# Side-chain substitutions in a minibinder against L-rhamnose mutarotase

This site on bacterial L-rhamnose mutarotase posed a problem of mixed chemistry. Its helices and loops set alanines and larger nonpolar residues among arginines, aspartates and glutamates, so a binder had to cover hydrophobic surface while accommodating charges of both signs.

Target sequence: MTARDTAPHEAFLYIYRLKPGMGPAYDEKHRAVWPEILALIDAAGIYDYQIWRHAEIVVCRMRARDGFRAASAATAVSDVQRRWTASMADIFLSIADDAGEPLWLDEVFAHRVGEATR

Starting minibinder, 65 residues: MSRLERIVRRFRRRFRRNPEYREVFEEAVEFAEEEGLDDSAAVIFLRMELLNSFGVFPLEEEEED

Co-folded model of the target and the binder:
């Protein structure tokens, strides 16, 4: 089965789950994201990247110029990304389902005021 | 056998036919050991590294607990 991918520039969202009580640690880690990590994100074509949290639920939203799979592959080989991931790994309870897919959020409803006529 | 050992064995089996994935995975395993991650953190780290490297694990999803 081929993993879900996204269209170029399409916004997509998925969630992570944190261990109990790890919200503040997650927030603190993202208060000073390493500059090299920011550079990787930019180089991967990821933009409009926002992370939202409620308790142990983290919601990641982004767009990718070349779609999710291409963006993921573009970050793949960096020792810096490896160190960043390792520095946070003990915060997470879950980052994917049993099949290895991100916990994707599906759009259930959208209403946009006058976008086509403005 | 620990949860980490089970996961590592499953990924090694899964990637037997995929040298590119195998190489990335083995480097990640070595890194996790060098960093001294406990089993829980190591499992998260390994899954996140594969997700970040390849997007998902297209040949594995039915075999994970």
């Amino acid at each position: 089965m081929t993993a879900r991918d996204t269209a170029p520039h399409e916004a997509f969202l998925y969630i992570y789950r944190l261990k109990p009580g790890m919200g503040p640690a997650y927030d603190e880690k993202h208060r000073a994201v390493w500059p090299e990590i920011l550079a990787l994100i930019d180089a991967a074509g990821i933009y409009d990247y926002q992370i939202w949290r409620h308790a142990e639920i983290v919601v990641c939203r982004m767009r990718a110029r070349d779609g999710f799979r291409a963006a993921s592959a573009a970050t793949a080989v960096s020792d810096v990304q490896r160190r960043w991931t390792a520095s946070m790994a003990d915060i997470f309870l879950s980052i994917a389902d049993d099949a290895g897919e991100p916990l994707w959020l599906d759009e259930v409803f959208a209403h946009r005021v006058g976008e086509a006529t403005r | 056998m620990s949860r980490l050992e089970r996961i590592v064995r499953r990924f090694r089996r899964r990637f037997r036919r995929n040298p590119e994935y195998r190489e990335v995975f083995e480097e990640a395993v070595e890194f996790a050991e060098e960093e001294g991650l406990d089993d829980s953190a190591a499992v998260i780290f390994l899954r996140m590294e594969l997700l970040n490297s390849f997007g998902v694990f297209p040949l594995e999803e039915e075999e994970e607990d």

Every structure and binding effect described here was predicted by computation, not measured. Each variant was made from the working design, the best so far, and compared with it. Residues belong to the binder unless marked as the target's.

## N52M

The N52M variant's predicted affinity probably stayed level with that of the start. Methionine replaced a polar amide in helix 3, but neither design could be placed reliably on the target, and the substitution was not kept.

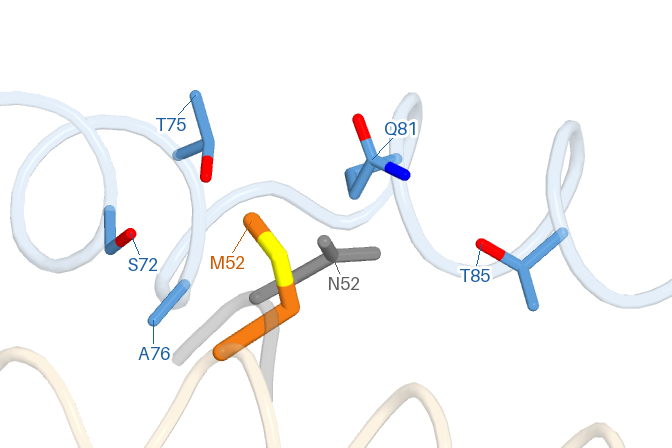
N52M, with the old side chain in gray, the new one in orange and target S72, A76 and Q81 in blue. The close-ups each come from a single predicted structure, whose polar contacts are dashed; a bond that most other predictions lack is treated as absent in the text.

## R47T

R47T rendered the binder neither more nor less potent in predicted binding. Removing this positive charge from helix 3 left the binding arrangement unresolved, so R47 stayed.

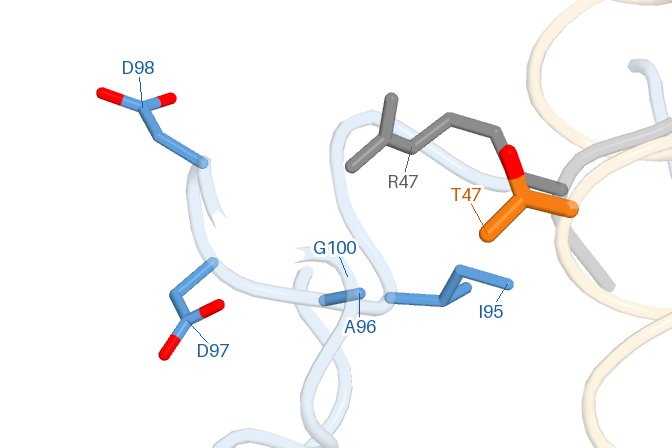
R47T with target I95, A96, D97 and D98.

## E61V

The E61V variant was predicted to bind about as well as the start. Trading an acid in the C-terminal loop for a small hydrophobe produced no defined interface and was not carried forward.

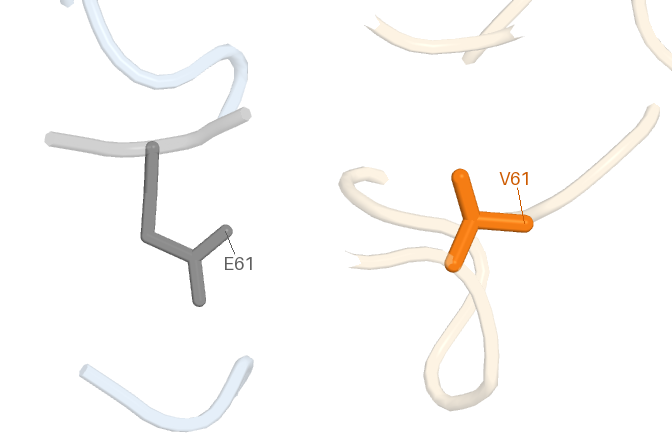
E61V, with the old binder laid onto the new pose and no target residue near enough to draw.

## F45D/S53W/E62W

In the F45D/S53W/E62W variant, predicted recognition of the target was poorer. Helix 3 exchanged an aromatic ring for an acid, and tryptophans entered that helix and the tail. With no dependable contacts to explain the decline, all three were dropped.

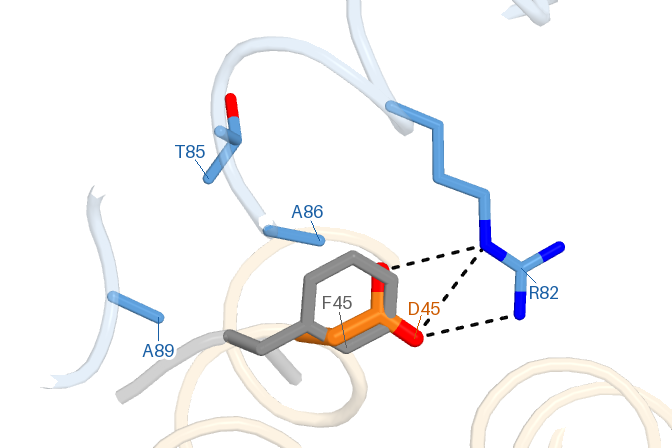
F45D with target R82, T85, A86 and A89.

## E61D

The model suggested that E61D left affinity where it was. Shortening this tail residue while keeping its charge mattered as little as valine had. Placement remained uncertain, and E61 stayed.

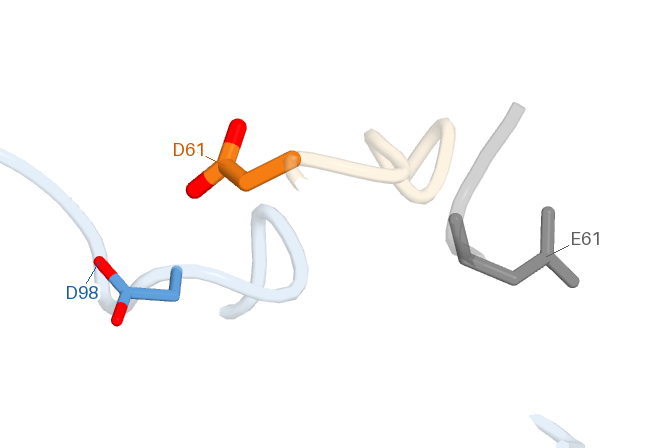
E61D and target D98, with the old binder laid onto the new pose.

## E64R

The E64R variant's computed affinity probably matched that of the working design. Reversing a charge near the end of the tail did not settle the binder on the target and was not adopted.

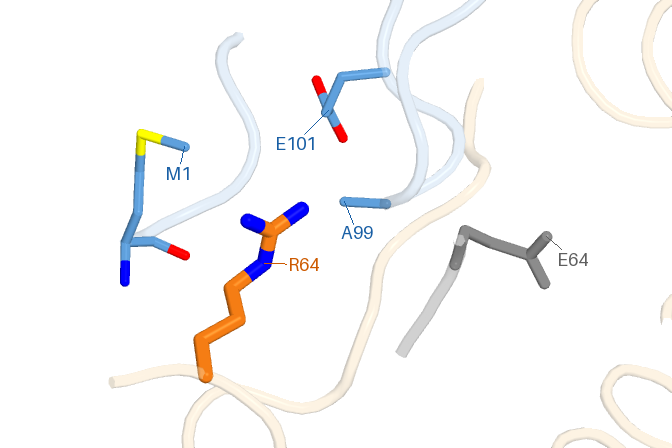
E64R and target M1, A99 and E101, with the old binder laid onto the new pose.

## F31V/A41V

F31V/A41V rendered the binder less potent in modelled binding and was discarded. Helix 2 lost an aromatic ring, and both it and helix 3 gained a β-branched residue. Valine's modest helix propensity may have mattered, but no reliable complex was available to check.

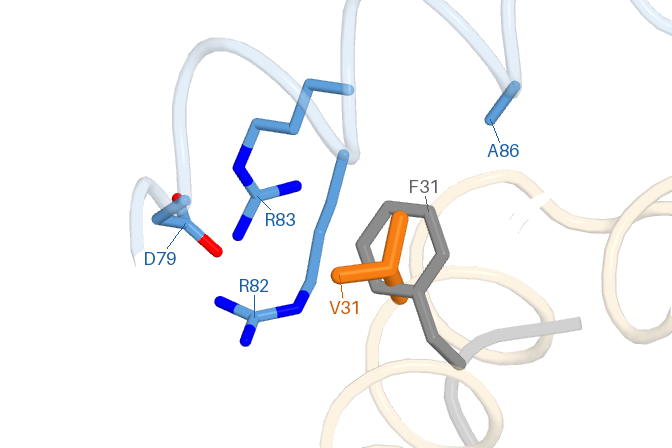
F31V with target D79, R82, R83 and A86.

## F45Y/E61L

The F45Y/E61L variant was predicted to bind worse. It added a hydroxyl to the ring in helix 3 and made the tail more hydrophobic. No trustworthy contacts accounted for the loss, and the start remained the working design.

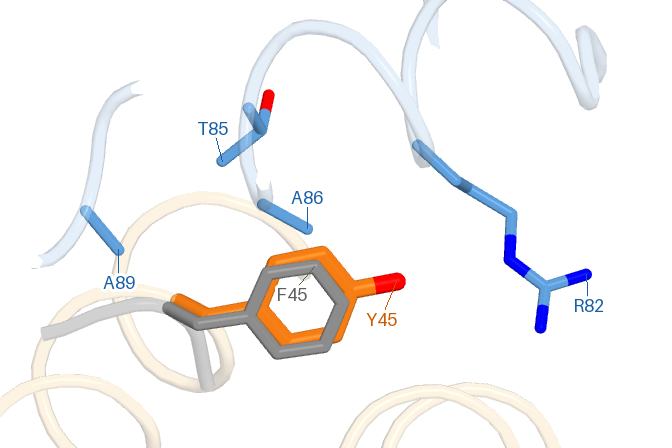
F45Y with target R82, T85, A86 and A89.

## E49R

In the E49R variant, predicted recognition of the target was better, and the binder took up a well-defined position for the first time. From helix 3, R49 hydrogen-bonded to the backbone of target A76 and lay against target R82.

Charge alone would have argued for glutamate beside a target arginine. Arginine, however, reaches farther and can donate a hydrogen bond to a backbone carbonyl, which a carboxylate cannot. That bond and the packing plausibly outweighed the repulsion. This variant became the working design.

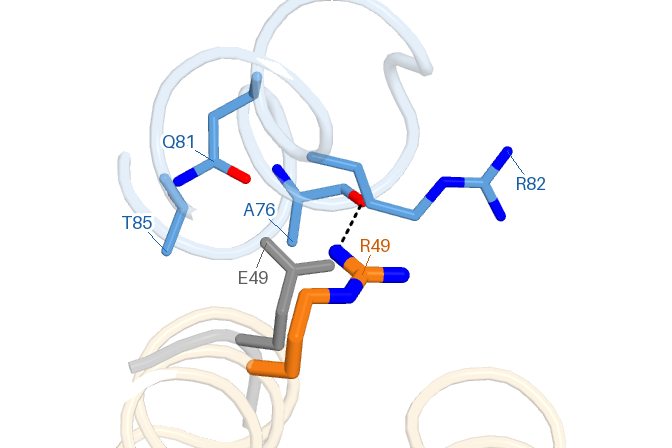
E49R with target A76, Q81, R82 and T85.

## N52D

The model suggested that N52D left affinity lower than before. In helix 3, N52 had shared a backbone-to-backbone hydrogen bond with target A73, whereas the variant had no clear placement. Aspartate could in principle make the same bond, so the cost more likely came from bringing a negative charge into the interface. N52 was retained.

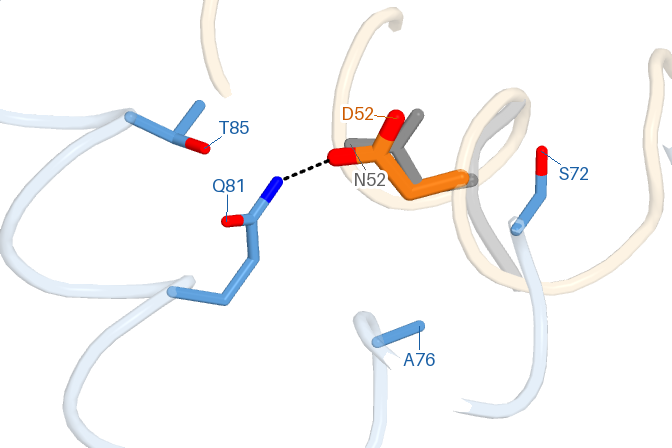
N52D with target S72, A76, Q81 and T85.

## I44M/F57I

The I44M/F57I variant's predicted affinity rose far above that of the working design. In helix 3, I44 had touched target A89 and F92. The longer, unbranched M44 kept these and also reached target L93 and I95. In the tail, F57 had only grazed target A99 and G100, while I57 nestled against target A96 and G100 and formed a main-chain hydrogen bond with the latter.

Elsewhere, M48 took over from A41 against target A89, L51 met target I95, and N52 gained a backbone hydrogen bond to target S72. Fuller coverage of the hydrophobic patch and an anchored tail could both have contributed, though neither substitution was tested alone. Both were carried forward.

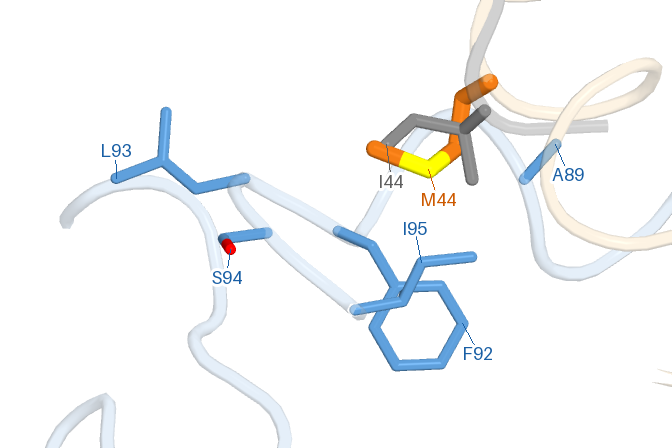
I44M with target A89, F92, L93 and I95.

## E27A/F31R/R49K

E27A/F31R/R49K rendered the binder far less potent in predicted binding, and its position became uncertain. In helix 2, E27 had formed a salt bridge with target R82, and F31 had rested on target R82 and R83. Alanine removed the acid, while R31 brought positive charge toward those arginines. Lysine kept the charge of R49 but lacked the guanidinium suited to bonding the backbone of target A76. Any of these could have hurt, and none was kept.

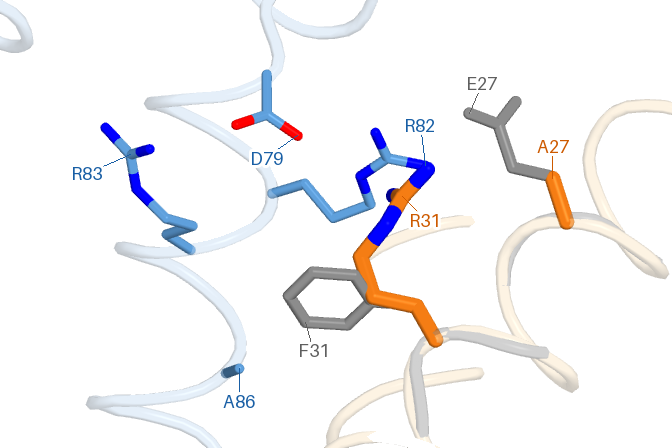
F31R and E27A with target D79, R82 and R83, the variant laid onto the earlier design's pose.

## E27M/R49L/I57A

The E27M/R49L/I57A variant was predicted to bind far worse and had no settled interface. Methionine could not reproduce the salt bridge to target R82, nor could leucine's side chain bond to target A76. Alanine offered less bulk for target A96 and G100. Hydrophobic residues seemed poor stand-ins for the polar contacts, although I57A confounded that reading. The variant was set aside.

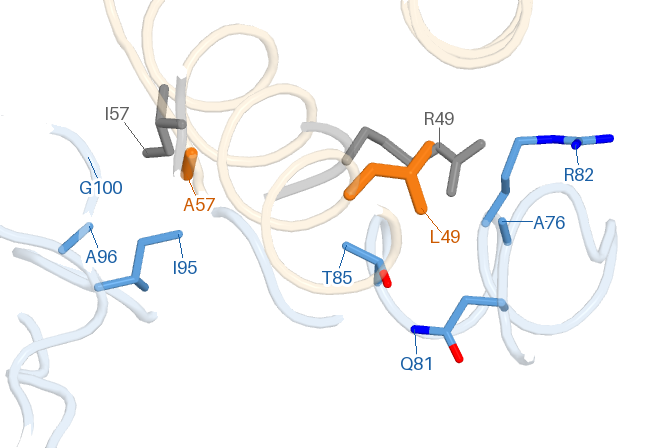
I57A and R49L with target A76, R82, A96 and G100.

## R49H/G55D/I57L

In the R49H/G55D/I57L variant, computed recognition was far poorer, with no reliable placement. Histidine was probably too short to reach target A76 as R49 had. Loop residue G55 had brushed target F68, R69 and P102, and aspartate there added charge and reduced backbone freedom. Leucine shifted the branching of the residue that had fitted target A96 and G100. The effects could not be separated, and the working design stood.

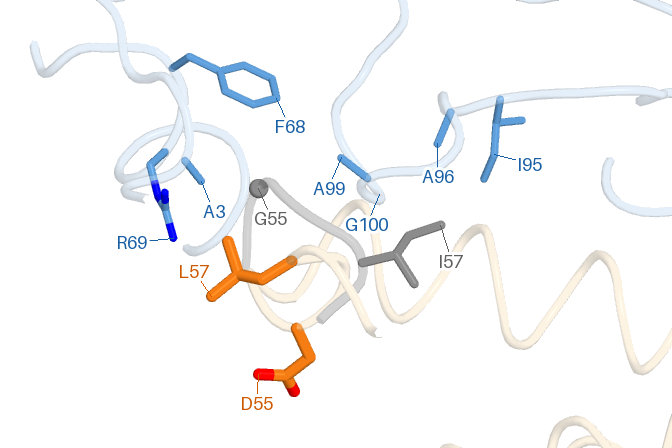
I57L and G55D with target F68, R69, A96 and G100, the variant laid onto the earlier design's pose.

## D38S/N52M/V56R

The model suggested that D38S/N52M/V56R left affinity higher than before. Loop residue D38 had sat near the like charge of target D90. S38 made only slight contact there, and S40 gained a hydrogen bond to that target acid, consistent with relieved repulsion.

M52 preserved the backbone bonds to target S72 and A73 and added packing against target A76 and Q81. In the tail, R56 kept valine's contacts with target A3 and E101, gave up packing on target G100 and hydrogen-bonded to the backbone of target A99.

All three were carried forward, with their shares unknown. N52M had been neutral in the starting design, so any benefit from it presumably depended on the other substitutions.

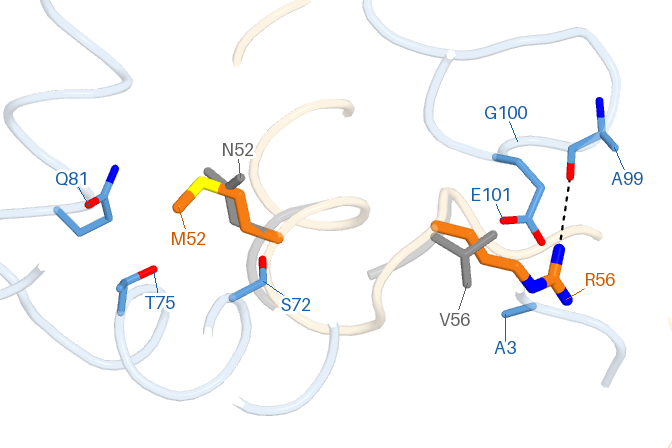
N52M and V56R with target A3, S72, Q81, A99 and E101.

## M44F/F45Q/R56Y

The M44F/F45Q/R56Y variant's predicted affinity sank far below that of the working design. F44 gained target T85 but lost target L93. Q45 only skimmed target R82, T85 and A86, which F45 had covered, and Y56 lacked the hydrogen bond to target A99.

Although M52 picked up target T75, the contacts of S40 and A41 with target D90 disappeared, as did that of M48 with target A89. The spread of losses suggested that helix 3 was seated less well. The variant was discarded.

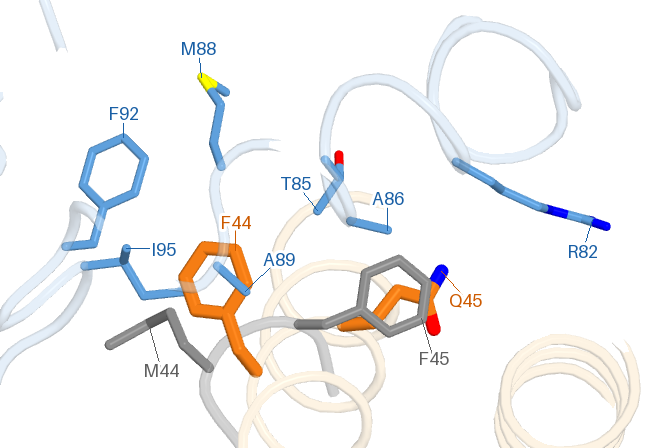
M44F and F45Q with target R82, T85, A86, A89 and F92.

## M44L/R56A

M44L/R56A rendered the binder less potent in modelled binding. Like the original isoleucine, L44 touched target A89 and F92 without reaching target L93 or I95, and M48 lost target A89. A56 retained only target E101. Shorter reach at either position could explain the decline, so M44 and R56 stayed.

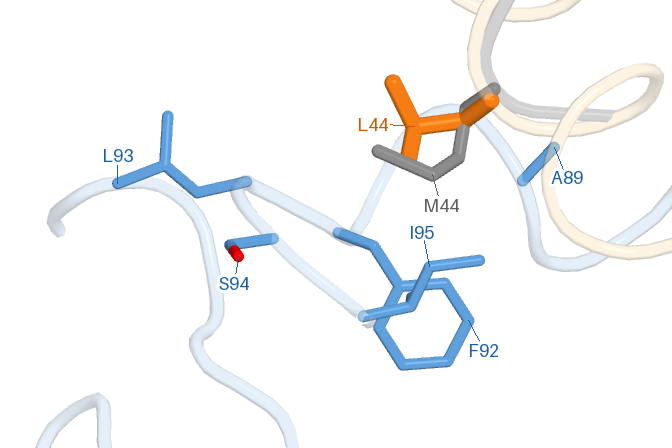
M44L with target A89, F92, L93 and I95.

## A41D/R49P/R56P

The A41D/R49P/R56P variant was predicted to bind far worse and could not be placed with confidence. A41 had rested against target D90, where aspartate would be expected to meet repulsion. The prolines removed the side chains that had bonded to target A76 and A99, and P49 probably also distorted helix 3. None was kept.

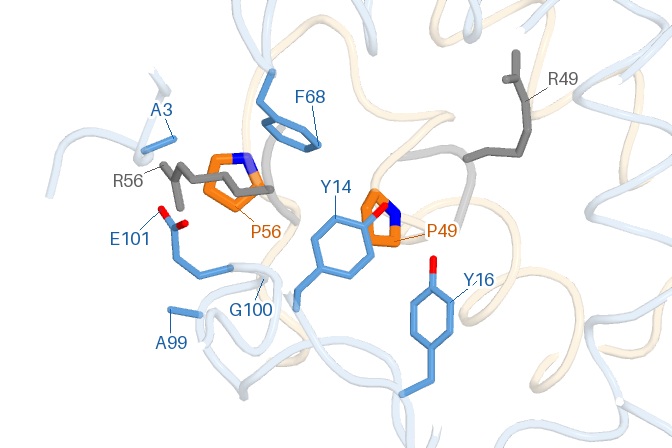
R56P and R49P with target A3, A99, G100 and E101.

## The final design: D38S/I44M/E49R/N52M/V56R/F57I

The best design overall had a confidently modelled interface and was predicted to bind far better than the start.

Final sequence: MSRLERIVRRFRRRFRRNPEYREVFEEAVEFAEEEGLSDSAAVMFLRMRLLMSFGRIPLEEEEED

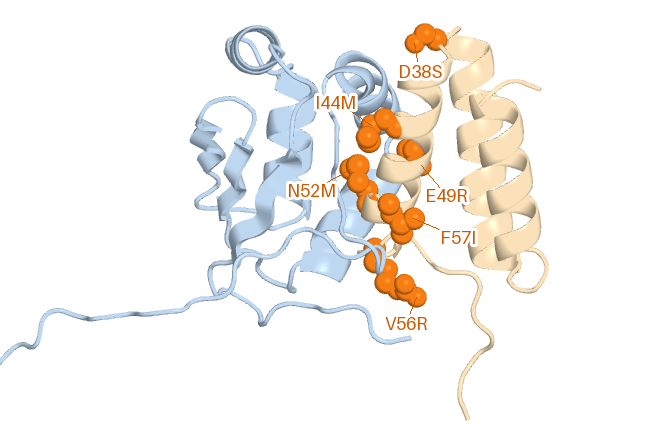
The final complex, with the target in pale blue, the binder in pale orange and side chains that differ from the start as orange spheres.

The predictions favored arginine at binder position 49, bonding to the backbone of target A76. This was the only gain traced to a single substitution, so the other preferences rested on contacts and grouped changes. Around target R82, the favored arrangement had an acid at binder position 27 and aromatic rings at 31 and 45. The patch formed by target A89, F92, L93 and I95 was best covered by long, flexible hydrophobes, M44 and M48, with L51 alongside.

Toward the edges, the predictions favored small, uncharged S38, S40 and A41 near target D90, M52 against target A76 and Q81, and R56 and I57 bonding to the backbone of target A99 and G100. Single substitutions at binder positions 61 and 64 made little difference in the starting design. The changes to avoid, by these predictions, were acids at position 52 or facing target D90, branched or aromatic residues at 44, polar replacements for F31 or F45, proline in helix 3, and loss of R49.